The target was Holliday junction resolvase, with this sequence: MSTDKSIEIWDQVILGEPASKANSRRLVTIGGKPRVIKSKKALEYSKHFEQQARPPAEPITGDVKLAVTIWYATRRPDLDPSLIMDLLQKVGVIENDRQIKEIHAVHDLDKENPRAAIRITKLTAD

The starting nanobody, numbered sequentially rather than by an antibody scheme, was: QVQLVESGGGLVQPGRSLRLSCAASGYGGTFSRMAWYRQAPGKQRELVASINVGGYPYYADSVKGRFTISRDNGKNTVYLQMNSLKPEDTAVYYCNVRPGNYWGQGTQVTVSS

All structures and outcomes here are computed predictions, and none has been checked by experiment.

The first trial changed the binder's serine 50 to arginine and tyrosine 56 to phenylalanine, and predicted affinity decreased sharply. In CDR2, Ser50 had hydrogen-bonded to the backbone of target Ala57, while Tyr56 lay against target Arg54 and Pro55. The variant could not be placed reliably. Arginine may have been too large so close to the target's main chain, but the two mutations were not separated.

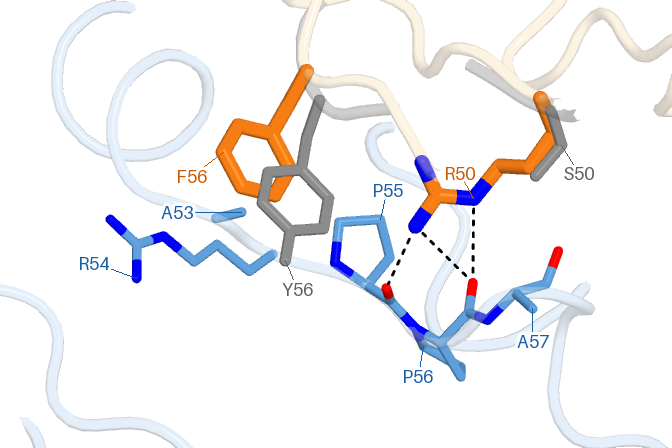
Serine 50 to arginine and tyrosine 56 to phenylalanine, with old side chains in gray, new ones in orange and target Ala53 through Ala57 in blue. Here and below, any dashes link polar atoms that lie close in one sampled model; the text goes by what most predictions agree on, which may be fewer bonds.

Mutating asparagine 52 to tryptophan also brought a large decrease in predicted affinity. The binder's Asn52 had touched target Pro55 and hydrogen-bonded to the backbone of target Val91. No convincing complex emerged, suggesting that a bulky indole could not replace the compact amide there.

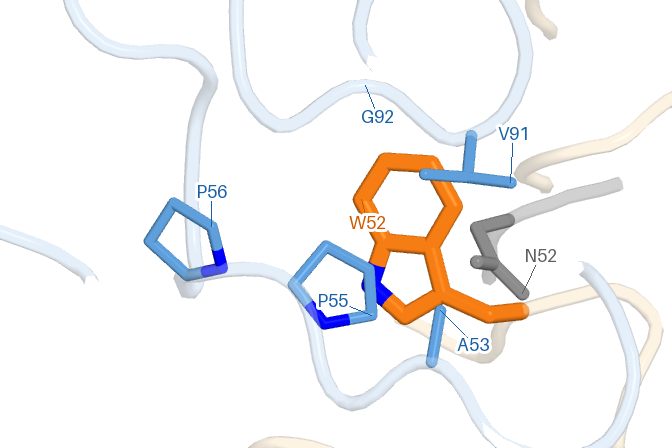
Asparagine 52 to tryptophan, near target Pro55 and Val91.

With serine 32 to aspartate, in CDR1, predicted affinity fell steeply. Ser32 had rested against target Lys90, so a salt bridge might have seemed plausible, yet the binding mode became uncertain. A carboxylate may have been poorly suited to the backbone carbonyls nearby.

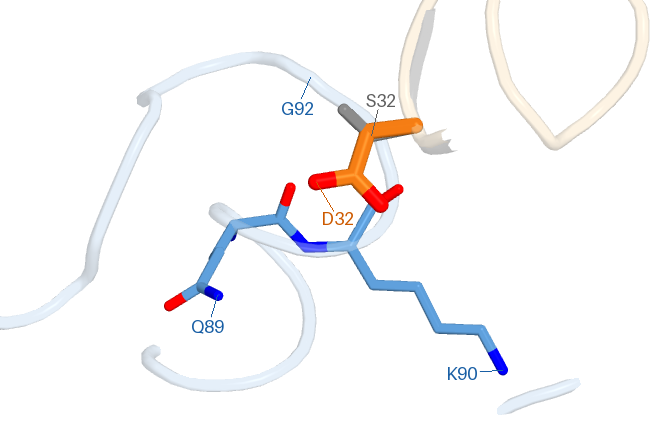
Serine 32 to aspartate, overlaid on the parent pose beside target Gln89, Lys90 and Gly92.

The next trial, valine 53 to aspartate, greatly decreased predicted affinity. This CDR2 valine had sat against Glu50, Lys90 and Val91 on the target's helices, and the variant had no dependable placement. The likely costs were a lost nonpolar contact and a negative charge close to target Glu50.

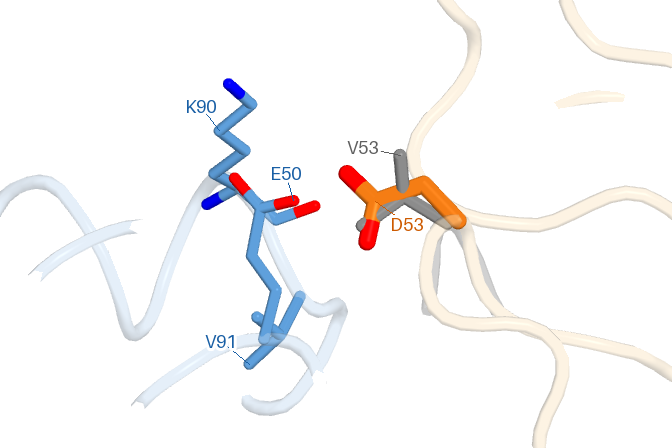
Valine 53 to aspartate, overlaid on the parent pose with target Glu50, Lys90 and Val91.

Combining arginine 33 to glutamate with valine 53 to glutamate likewise gave a large decrease in predicted affinity. Arg33, in CDR1, had hydrogen-bonded to the backbone of target Ala57 and lain along target Glu58 and Pro59. The complex was no longer well defined. Each new carboxylate would have been near a target glutamate, so repulsion at either site could have contributed.

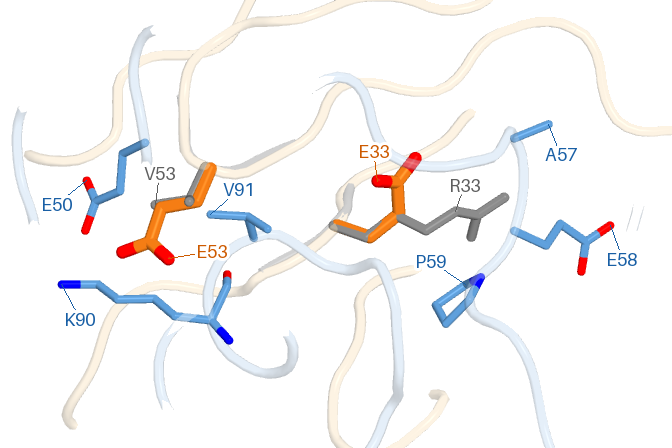
Arginine 33 to glutamate and valine 53 to glutamate, overlaid on the parent pose near target Glu50, Glu58 and Lys90.

Asparagine 52 to glutamine decreased predicted affinity severely. The binder's Gln52 still touched target Pro55 but lacked the hydrogen bond to the target's Val91 backbone, and the nanobody shifted. Its Ser32 and Pro99 picked up contacts with target Val91 and Lys90, respectively, but its Arg33 left target Glu58 and Pro59, and its Ser50 lost the bond to target Ala57. Together with the tryptophan result, this suggested that position 52 had little room for anything longer than asparagine.

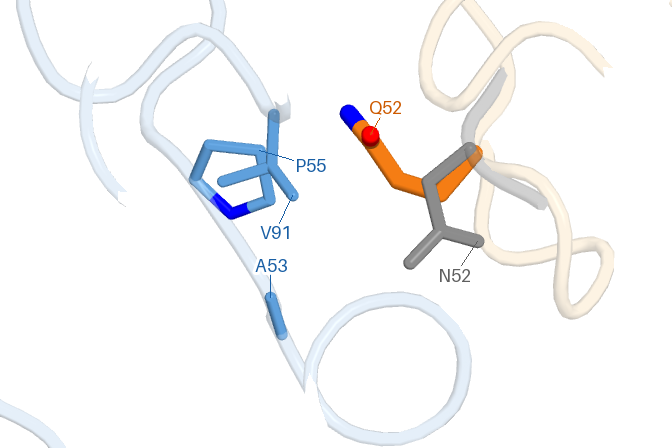
Asparagine 52 to glutamine near target Pro55 and Val91, with the parent superposed on the new pose.

Tyrosine 56 to glutamate, paired with tyrosine 58 to methionine, decreased predicted affinity. In CDR2, Glu56 only grazed target Gln51 and Arg54, and Met58 contacted target Arg54 where Tyr58 had covered target Ala57. The binder moved, gaining hydrogen bonds from its Ser32 to target Glu50 and from its Tyr37 to the target's Ala57 backbone. These apparently did not offset the missing rings and the packing that binder Ser32 and Arg33 lost against target Lys90, Glu58 and Pro59.

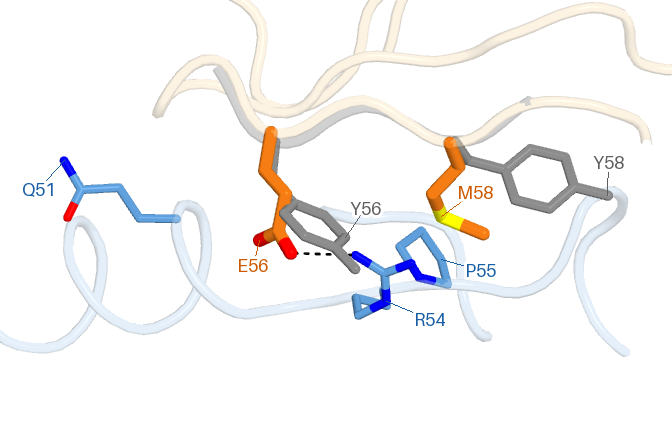
Tyrosine 56 to glutamate and tyrosine 58 to methionine near target Gln51, Arg54 and Pro55, with the parent superposed on the new pose.

Arginine 33 to glutamine, still on the starting sequence, increased predicted affinity. The binder's Gln33 kept the hydrogen bond to target Ala57 and the contact with Pro59, though not that with Glu58. Nearby, binder Ser32 traded its packing against target Lys90 for hydrogen bonds to the backbone of target Gln89 and Lys90, while binder Val53 lost touch with target Glu50. The shorter side chain may have let CDR1 settle more favorably. This variant became the parent sequence.

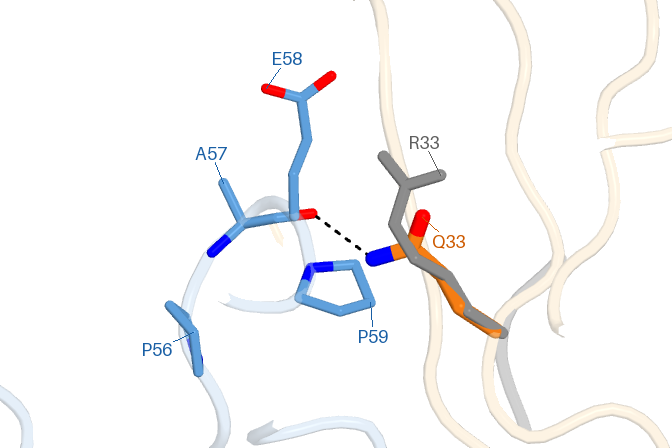
Arginine 33 to glutamine, beside target Pro56 through Pro59.

On that background, glutamine 33 to leucine with proline 57 to threonine produced a steep decrease in predicted affinity. A leucine side chain could not make the hydrogen bond to target Ala57, and no reliable arrangement was found. The binder's Pro57 had made no consistent target contact, but replacing it could have loosened CDR2, so neither mutation could be singled out.

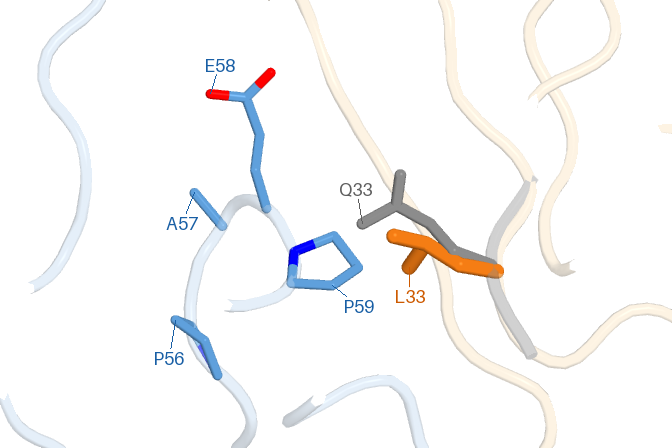
Glutamine 33 to leucine, beside target Pro56 through Pro59.

Changing proline 99 to arginine, in CDR3, strongly decreased predicted affinity. Pro99 had only brushed target Glu95, and although arginine might have paired with that carboxylate, the variant had no clear binding mode. So light a contact did not explain the loss; the proline may have mattered for loop shape.

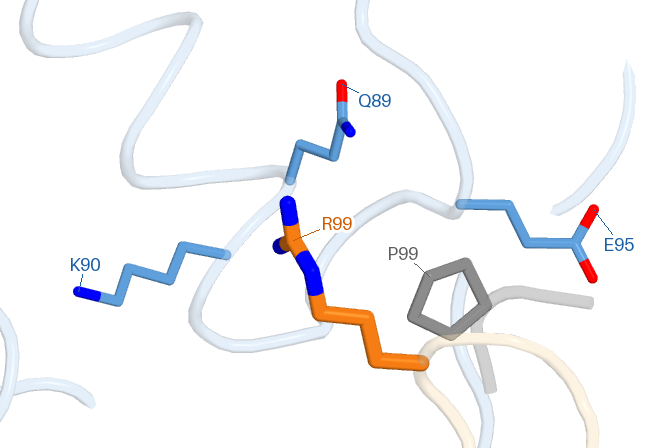
Proline 99 to arginine, with target Gln89, Lys90 and Glu95.

Tyrosine 56 to aspartate was then tried with proline 99 to tyrosine, and predicted affinity dropped far below that of the parent sequence. The binder's position became uncertain. A short carboxylate probably could not cover target Arg54 and Pro55 as the ring had, although losing the CDR3 proline might have sufficed.

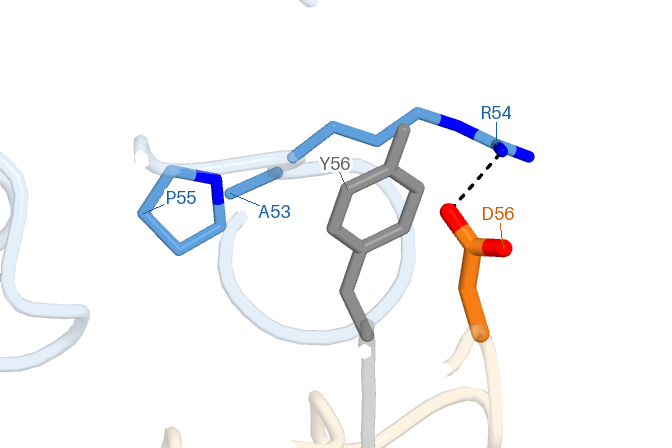
Tyrosine 56 to aspartate, with target Ala53, Arg54 and Pro55.

Glutamine 33 to tyrosine was tried with glycine 54 to asparagine, and predicted affinity increased. The binder's Tyr33 gave up the hydrogen bond to target Ala57 but lay against both Glu58 and Pro59. In CDR2, Asn54 packed against target Glu50, which glycine had scarcely reached. Binder Arg98 also gained a salt bridge to target Glu58, while binder Val53 lost its contact with target Val91. Broader packing and the added charge pair plausibly explained the gain, though neither mutation was isolated. Both were carried into the new parent sequence.

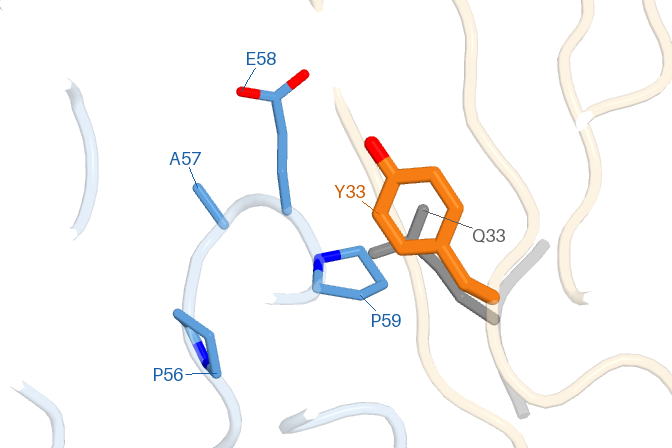
Glutamine 33 to tyrosine, beside target Pro56 through Pro59.

Tyrosine 56 to tryptophan led to a decrease in predicted affinity. The binder's Trp56 lay against target Arg54 and Pro55 just as tyrosine had, so the contacts offered no explanation for the difference.

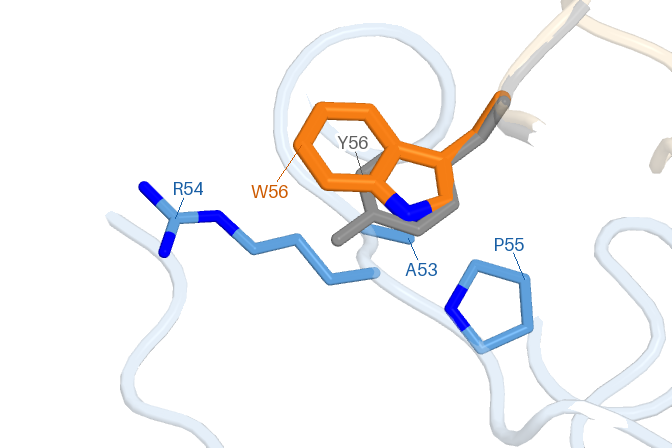
Tyrosine 56 to tryptophan, with target Ala53, Arg54 and Pro55.

When tyrosine 33 to leucine was combined with tyrosine 56 to asparagine, predicted affinity decreased sharply. The binder lost one ring from target Glu58 and Pro59 and another from target Arg54 and Pro55, and could not be positioned with confidence. Aromatic faces often stack well on proline, so either loss could have mattered.

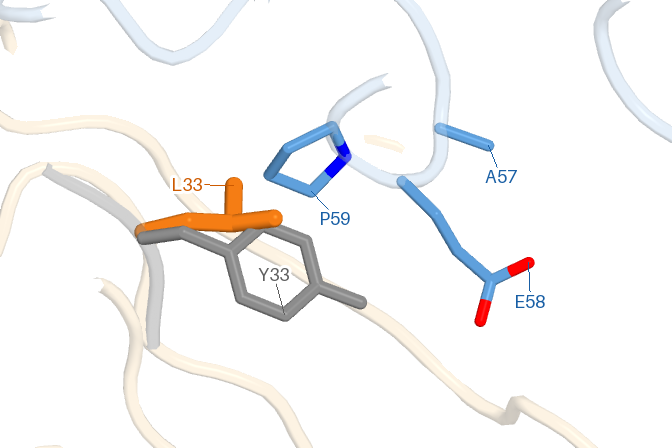
Tyrosine 33 to leucine, overlaid on the parent pose with target Ala57, Glu58 and Pro59.

Pairing tyrosine 33 to leucine with arginine 98 to lysine also caused a large decrease in predicted affinity. Arg98, in CDR3, had formed salt bridges with target Glu58 and Glu95 while resting on Pro59, and the variant gave no trustworthy complex. Lysine kept the charge but lacked the broad guanidinium group that may have helped span both carboxylates. The leucine could equally have been responsible.

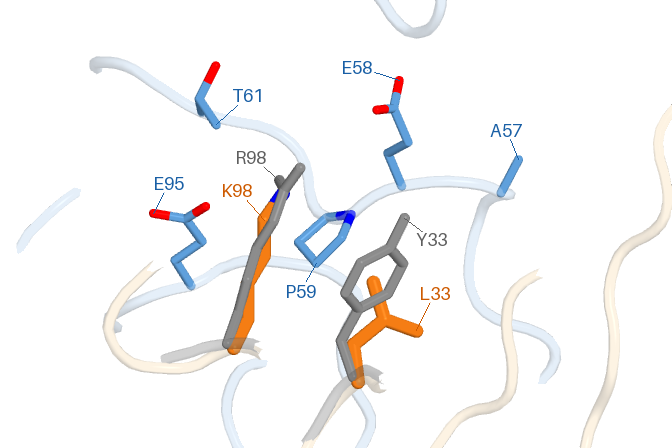
Tyrosine 33 to leucine and arginine 98 to lysine, overlaid on the parent pose near target Glu58, Pro59 and Glu95.

Tyrosine 58 to glycine with arginine 98 to glycine decreased predicted affinity drastically. The mutations removed the binder side chains that had covered target Ala57 and bridged target Glu58 and Glu95, leaving no settled binding mode. Added backbone flexibility may have compounded the loss.

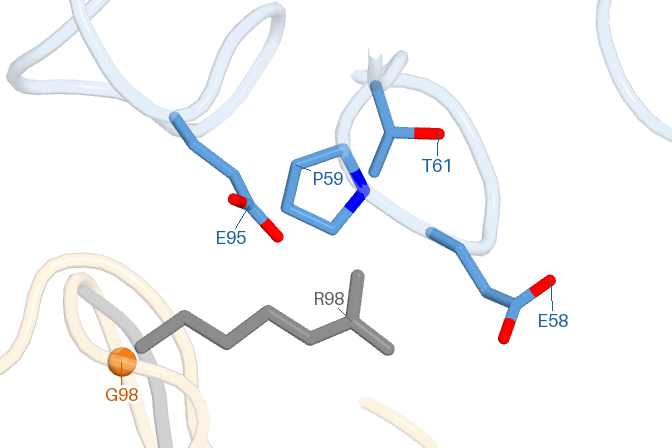
Arginine 98 to glycine, overlaid on the parent pose near target Glu58, Pro59 and Glu95.

After serine 32 to leucine, predicted affinity fell by a wide margin. The binder's Ser32 had hydrogen-bonded to the backbone of target Gln89 and Lys90, and the variant could not be placed securely. As with aspartate, the result suggested that this spot suited a small, neutral hydroxyl.

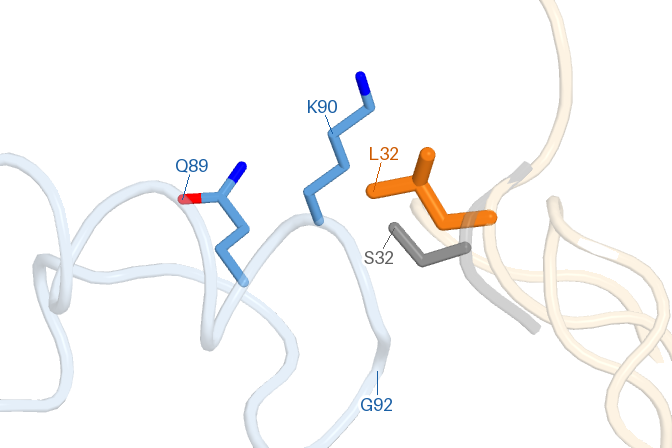
Serine 32 to leucine, beside target Gln89, Lys90 and Gly92.

The best design therefore carried arginine 33 to tyrosine, reached by way of glutamine, and glycine 54 to asparagine. Its predicted affinity was far higher than that of the starting nanobody, and its interface was modelled with confidence.

Its sequence was: QVQLVESGGGLVQPGRSLRLSCAASGYGGTFSYMAWYRQAPGKQRELVASINVNGYPYYADSVKGRFTISRDNGKNTVYLQMNSLKPEDTAVYYCNVRPGNYWGQGTQVTVSS

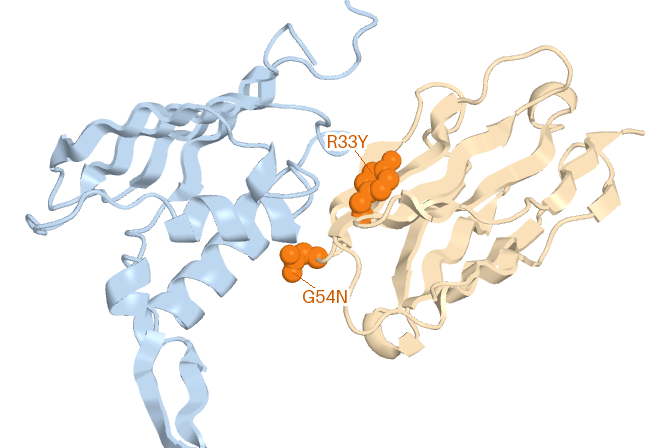
The final complex, with the target in pale blue, the binder in pale orange and the mutated side chains, Tyr33 and Asn54, as orange spheres.

Overall, the predictions favored a binder that covered the target's loop from Arg54 to Pro59 with aromatic rings and met its exposed backbone with small polar side chains. Binder Tyr33, Tyr56 and Tyr58 supplied the rings, supported by framework Tyr37 and Leu47, although glutamine also served at position 33. Binder Ser32, Ser50 and Asn52 bonded to the target backbone at Gln89 and Lys90, at Ala57 and at Val91, respectively. Binder Val53 and Asn54 packed against the target's helices, and binder Arg98 paired with target Glu58 and Glu95.

The predictions disfavored enlarging binder residue 32 or 52, placing aspartate at 32 or 53, and substituting tryptophan for Tyr56 or arginine for Pro99. Leucine or glutamate at 33, arginine at 50 and replacement of Tyr58 or Arg98 also looked best avoided, though that evidence came only from paired mutations.